User: What is the target, and where does the binder sit on it?

Model: It is a virion structural protein from the Caudoviricetes, the tailed phages, possibly just one domain of it. The site is a face of strands bordered by loops.

User: Here are the sequences.

Target: MAAVALNTFKTIRHNLTNSTVGIYTAPIGVASIIVSAQIANISTGNTTYLATFSHFRTEGGQFDLIKDGGIPVKDALSPLTGRLVLETDDEIRVSSNENGVLQITMSVLETAKG

Starting minibinder: MDEEDELFEQFEKQQNENFDEMMEEAEKKAKKKGLDEKDAMEVMDKMIDKMRKQAQKAEKEYMKELRRRAES

The predicted pose of the binder on its target:
Amino acid sequence: MAAVALNTFKTIRHNLTNSTVGIYTAPIGVASIIVSAQIANISTGNTTYLATFSHFRTEGGQFDLIKDGGIPVKDALSPLTGRLVLETDDEIRVSSNENGVLQITMSVLETAKG
Amino acid sequence: MDEEDELFEQFEKQQNENFDEMMEEAEKKAKKKGLDEKDAMEVMDKMIDKMRKQAQKAEKEYMKELRRRAES
Repeated sequence: MAAVALNTFKTIRHNLTNSTVGIYTAPIGVASIIVSAQIANISTGNTTYLATFSHFRTEGGQFDLIKDGGIPVKDALSPLTGRLVLETDDEIRVSSNENGVLQITMSVLETAKG
Repeated sequence: MDEEDELFEQFEKQQNENFDEMMEEAEKKAKKKGLDEKDAMEVMDKMIDKMRKQAQKAEKEYMKELRRRAES
């Protein structure tokens, strides 16, 4: 009976690779809201690297929200202009054109579905 | 590598504490407006916007500090 509206806030970090990797999968039983994401060039050189930030849904496949977005050194890219609501089993995927040079930080709010 | 993990853990803990406080505030405001689902959703929507702005700022500071330590 006690409606446990469990609100869980998660902060995720991940190093991007040149392979597409799922970094977050929306769990069953919660509404997942991607509050913010930022992809930073953490390399020490002067090279701009490319990031791809994507939404995946089993029936619809992968949709790139940012494809090959360039991130100069000492800079970062915010791939979302607002929140992104995920359905169960939706996945956030990332990739870059080079290993170990870009890192994503993502803030997720998970609220219980009623 | 261990230093990067510690930096992220500090950032994560601070973010979780900040967002827990923001969520509690939003729940109190929603109760004050009554039980109307529309009003509660509006309070929640505005709080998520605040969370997004705070998260963007904190993420930039974390990434800046991460890069500064790598350069030294």

How do they meet?

Model: The binder lays two helices across that face. The first runs past the target's N7 to R13, and the second stretches from the target's R83 toward K74. Every structure and outcome here is computed, and none is an experimental measurement. Each mutant is compared with the working design, the best so far.

User: The first mutant changes the binder's F to Y at position 11, in the first helix, and E to M at position 71, ending the second. What happens?

Model: Predicted binding is about the same, so the working design stays. F11 rests against the target's T11 and T105, whereas tyrosine finds no lasting partner. M71 lies closer against the target's K74 than glutamate does, so a loss and a gain may cancel.

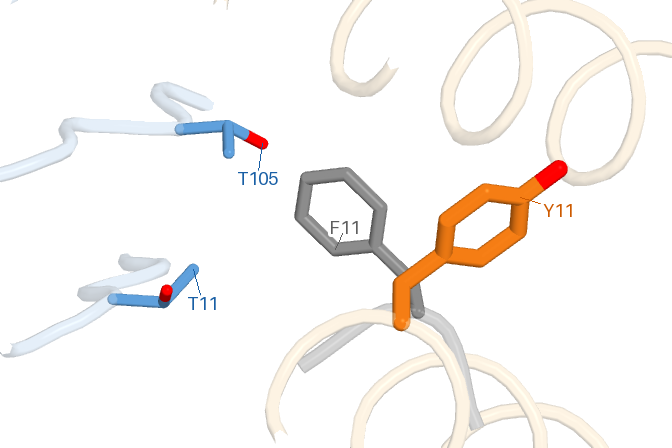
F to Y at position 11 near the target's T11 and T105, with the old side chain gray, the new one orange and target residues blue. Only one of the repeated predictions is pictured each time, with dashes for its possible hydrogen bonds; the text follows the consensus of the predictions, so the two can differ.

User: What about D to I at position 45 and R to P at position 52, both in the second helix?

Model: Predicted binding weakens, and the pair is dropped. D45 forms a salt bridge with the target's R83, and R52 hydrogen-bonds to the target backbone at V35 and L80 to G82. The mutant has no reliable placement. Proline disrupts helices, making it a likely but unproven culprit.

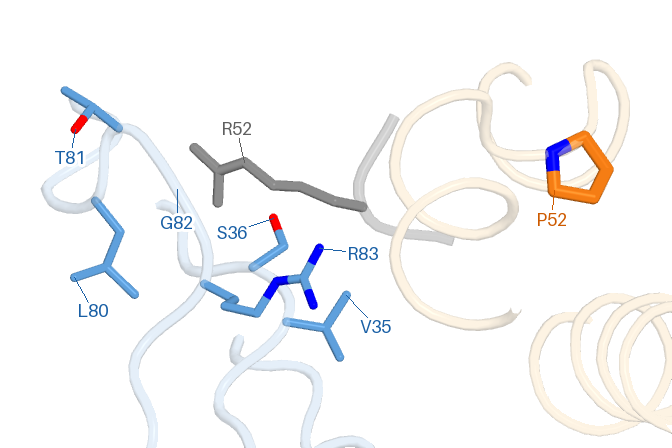
R to P at position 52, laid onto the earlier pose, near the target's V35 and L80 to R83.

User: And L to K at position 66, late in that helix?

Model: This gives weaker predicted binding and is set aside. L66 only grazes the target's I42 and Q103, yet with lysine the binder's position becomes uncertain. A charge may sit poorly beside the greasy I42.

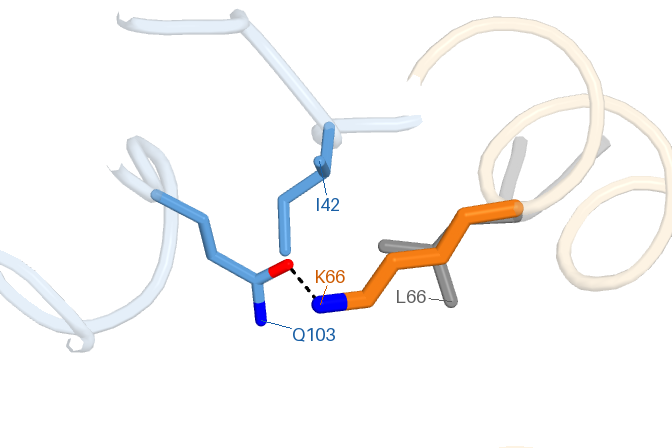
L to K at position 66, beside the target's I42 and Q103.

User: How does D to W at position 45 fare, with K to Q at position 60?

Model: Predicted binding holds level, and neither is kept. Tryptophan gives up the salt bridge but lies against the target's I33, R83 and V85, perhaps compensating with nonpolar contact. Either residue at 60 merely brushes the target's Q38.

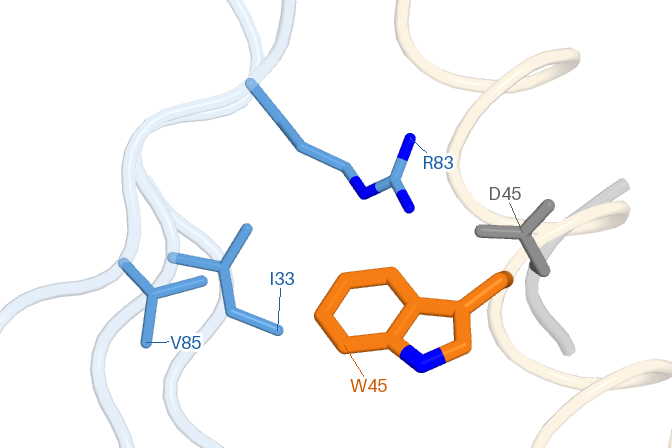
D to W at position 45, with the target's I33, R83 and V85.

User: Next are D to Y at position 5 and M to Y at position 23, both in the first helix.

Model: The prediction is for weaker binding, so both are discarded. D5 pairs with the target's R13, and M23 nestles against the target's N7 and L109. The mutant cannot be placed with confidence; lost charge pairing or a bulky ring could be responsible.

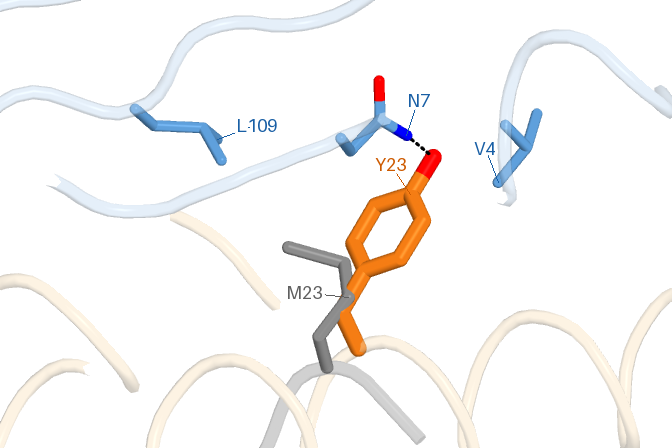
M to Y at position 23, near the target's V4, N7 and L109.

User: What of D to R at position 5 with L to F at position 66?

Model: Predicted binding is weaker, and the working design stands. No dependable pose emerges. Arginine would put a like charge next to the target's R13, while phenylalanine adds bulk near the target's I42. Both mutants lacking D5 fare worse, though each carries another replacement.

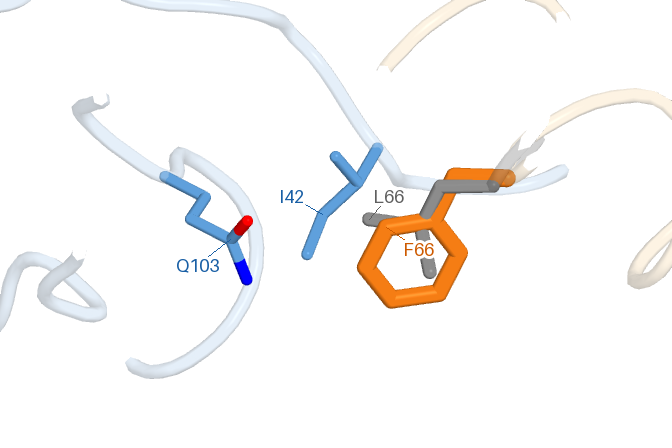
L to F at position 66, laid onto the earlier pose, by the target's I42 and Q103.

User: Suppose the second helix takes R to M at position 52 and R to Y at position 67?

Model: There is no real change in predicted binding, and the pair is left behind. M52 loses arginine's hydrogen bonds but still touches the target's V35 and G82. Y67 keeps a bond to the target's N41 backbone and adds one at D75. R52 thus looks replaceable, at least in this pairing.

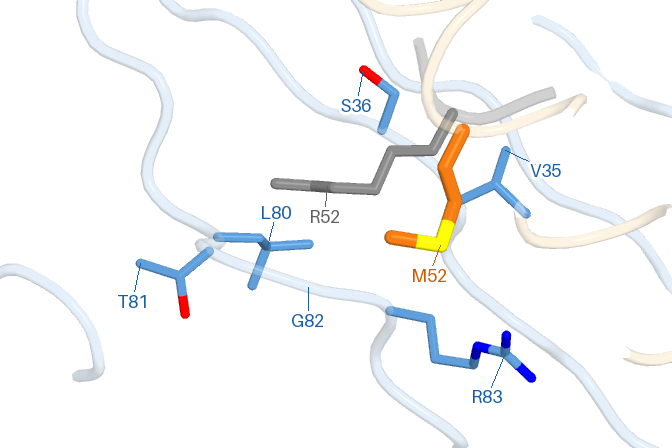
R to M at position 52, among the target's V35, S36 and L80 to R83.

User: And A to R at position 70, near the binder's end?

Model: Predicted binding is stronger, and this becomes the working design. Alanine makes no consistent contact, while arginine reaches the target's I42. Its long hydrocarbon stem probably covers that nonpolar side chain.

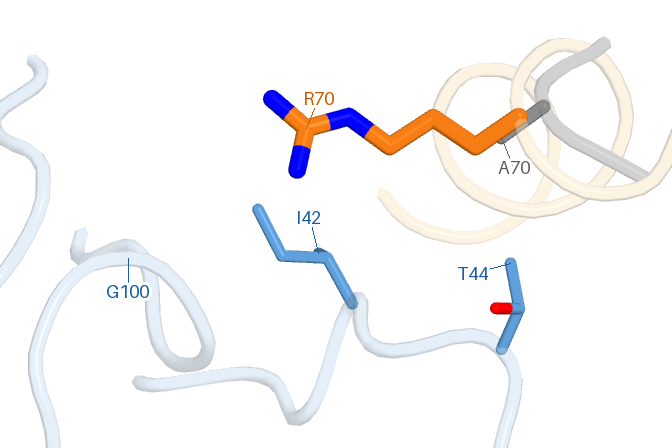
A to R at position 70, near the target's I42, T44 and G100.

User: What follows from F to Y at position 8, in the first helix, and K to S at position 60?

Model: Binding is predicted to be stronger, and both carry forward. F8 simply leans on the target's T11 to R13; Y8 hydrogen-bonds to T11 and the I12 backbone while staying against R13. S60 turns a simple contact with the target's Q38 into a hydrogen bond. Either could account for the gain.

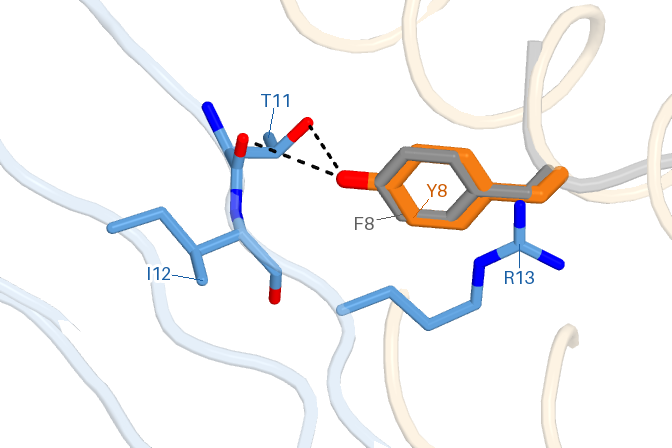
F to Y at position 8, along the target's T11, I12 and R13.

User: Now E to M at position 59 and R to I at position 67, in the second helix?

Model: Together they strengthen predicted binding and join the working design. E59 hydrogen-bonds to the target's S36 and S107, whereas methionine spreads over S36 to Q38 and T105 to S107. An uncharged chain may be easier to bury there. I67 trades backbone bonds for contact with the target's I42, remaining against K74.

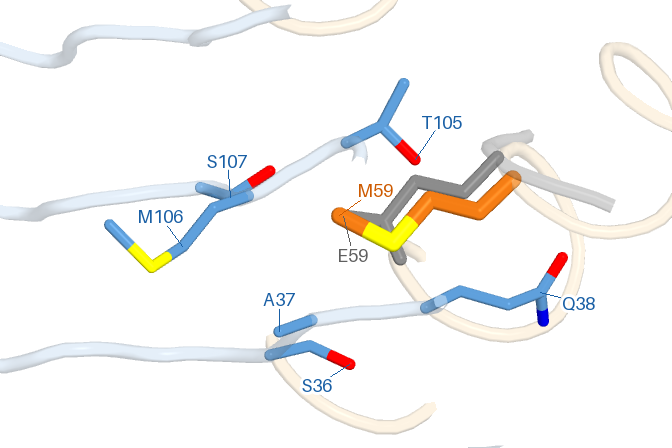
E to M at position 59, over the target's S36 to Q38 and T105 to S107.

User: How about Y to D at position 8 with R to W at position 70?

Model: Predicted binding is far weaker, so neither stays. The binder no longer settles into a trustworthy pose. Aspartate removes the ring lying on the target's T11 and R13, and tryptophan may fit poorly by the target's I42, but their effects cannot be separated.

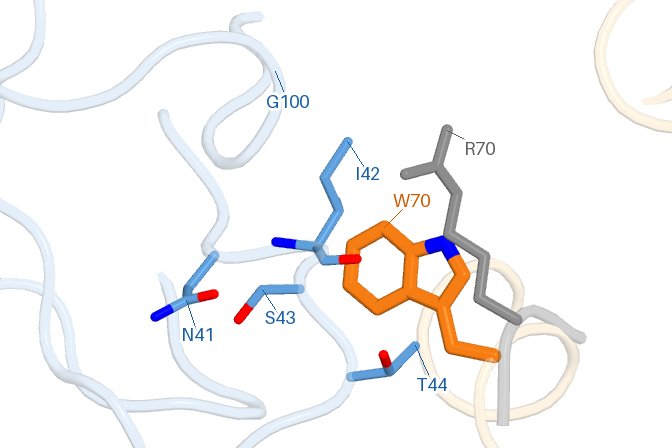
R to W at position 70, laid onto the earlier pose, near the target's N41 to T44.

User: And Y to F at position 8 with R to A at position 70?

Model: Restoring these starting residues weakens predicted binding, so Y8 and R70 remain. F8 still covers the target's T11 to R13 but lacks the backbone hydrogen bond, and A70 hardly reaches the target's I42. Both losses plausibly contribute.

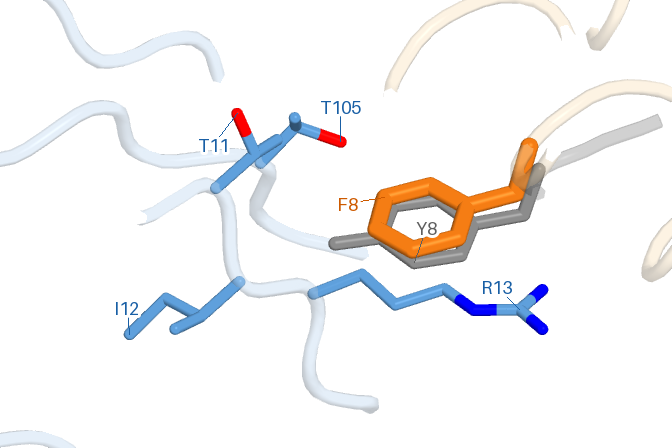
Y to F at position 8, beside the target's T11 to R13 and T105.

User: What do A to D at position 55 and M to N at position 63 do in the second helix?

Model: They yield stronger predicted binding and are adopted. A55 only skims the target's S36 and S107, while D55 hydrogen-bonds to S107. N63 keeps methionine's contact with the target's A40 and adds a bond to Q38. Short polar side chains seem to suit these polar neighbors.

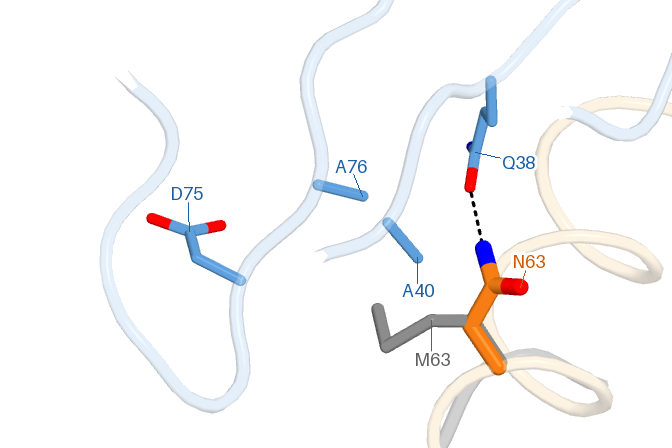
M to N at position 63, near the target's Q38 and A40.

User: Then D to E at position 20, in the first helix, with E to M at position 71?

Model: Predicted binding is essentially unchanged, and the pair is not retained. Neither acid at 20 engages the target. E71 now forms a salt bridge with the target's K74, which methionine exchanges, apparently evenly, for contact with T44 and K74.

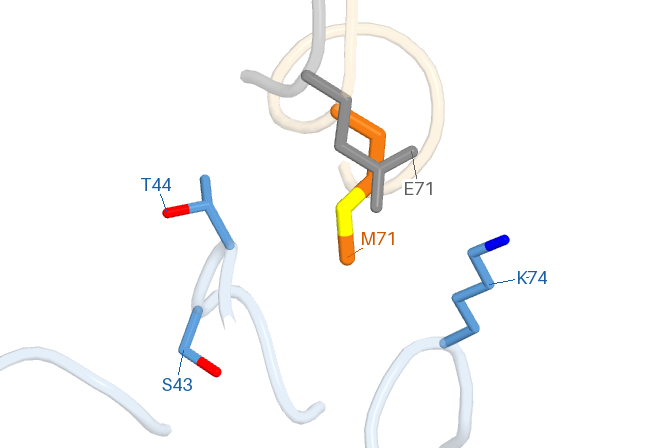
E to M at position 71, by the target's S43, T44 and K74.

User: What about L to A at position 35, in the binder's loop, and K to R at position 50, in its second helix?

Model: Predicted binding stays much the same, as does the working design. Neither position holds a contact with the target before or after, which probably explains it.

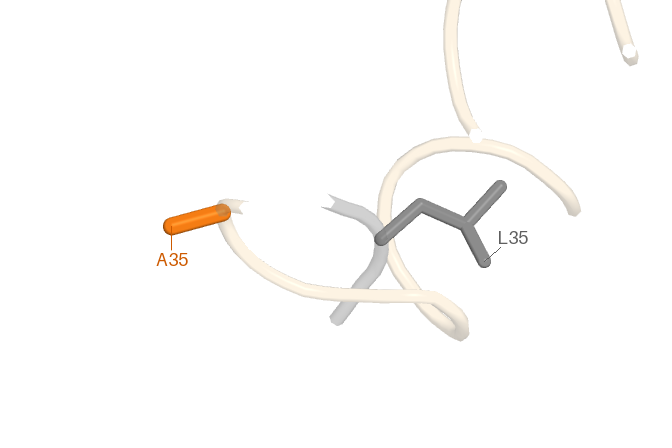
L to A at position 35, with the old binder laid onto the new pose and no target residue near enough to draw.

User: And E to W at position 27, in the first helix, with Y to Q at position 62, in the second?

Model: The result is much weaker predicted binding, and both are rejected. E27 rests on the target's V4, while tryptophan only brushes N7. Y62 bonds to the target's Q103 and covers T105, and glutamine does neither. Losing that ring may matter most, but neither replacement is tested alone.

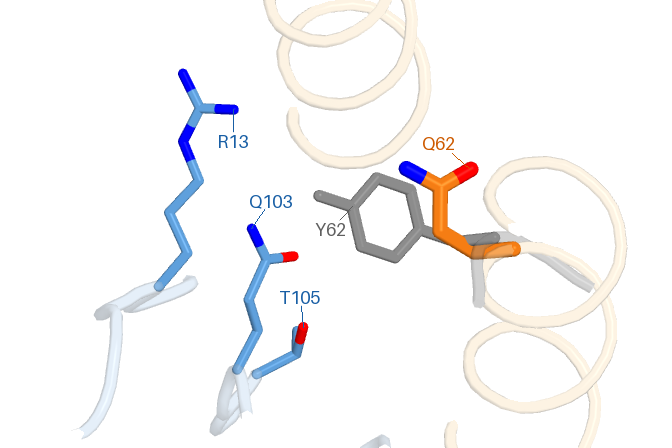
Y to Q at position 62, with the target's R13, Q103 and T105.

User: What comes of F to M at position 11 and R to K at position 70?

Model: Predicted binding turns out weaker, so neither is taken up. M11 touches the target's T105 instead of T11, and lysine meets the target's I42 just as arginine does. These contacts do not clearly explain the drop.

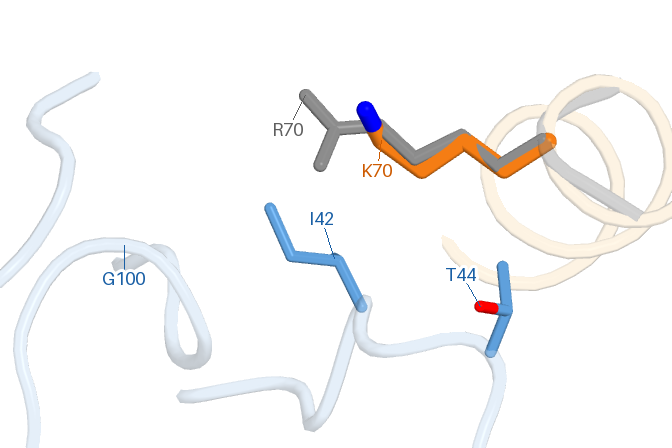
R to K at position 70, near the target's I42, T44 and G100.

User: Which design is best overall?

Model: The one carrying Y8, D55, M59, S60, N63, I67 and R70. Its predicted binding is far stronger than the starting design's, and its interface is modelled with confidence.

Final sequence: MDEEDELYEQFEKQQNENFDEMMEEAEKKAKKKGLDEKDAMEVMDKMIDKMRKQDQKAMSEYNKELIRRRES

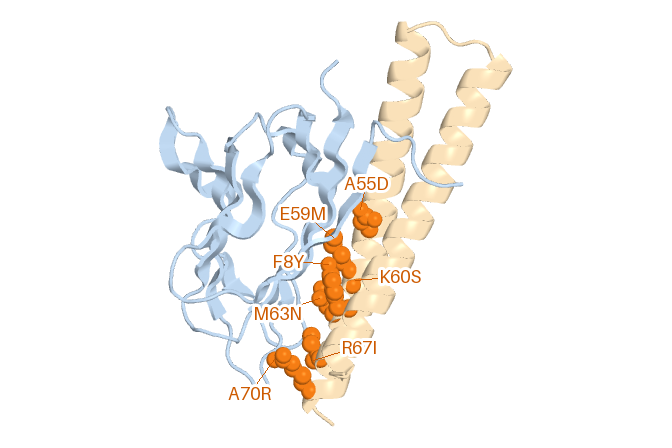
The final complex, with the target pale blue, the binder pale orange and side chains that differ from the start as orange spheres.

User: So what does this target want from a binder?

Model: The predictions favor methionine at binder position 59 across the central strands, flanked by short polar residues: D55 for the target's S107, and S60 and N63 for its Q38. They favor tyrosines that both cover surface and hydrogen-bond, Y8 along the target's T11 to R13 and Y62 at its Q103 and T105. The target's I42 suits hydrocarbon from L66, I67 and the stem of R70. Binder acids D5, D45 and D49 meet the target's R13 and R83, though position 45 also tolerates tryptophan.

The predictions argue against lysine at binder position 66. Since the remaining evidence comes from paired replacements, they warn more tentatively against losing the acid at 5 or the rings at 8 and 62, putting proline at 52, or swapping out arginine at 70.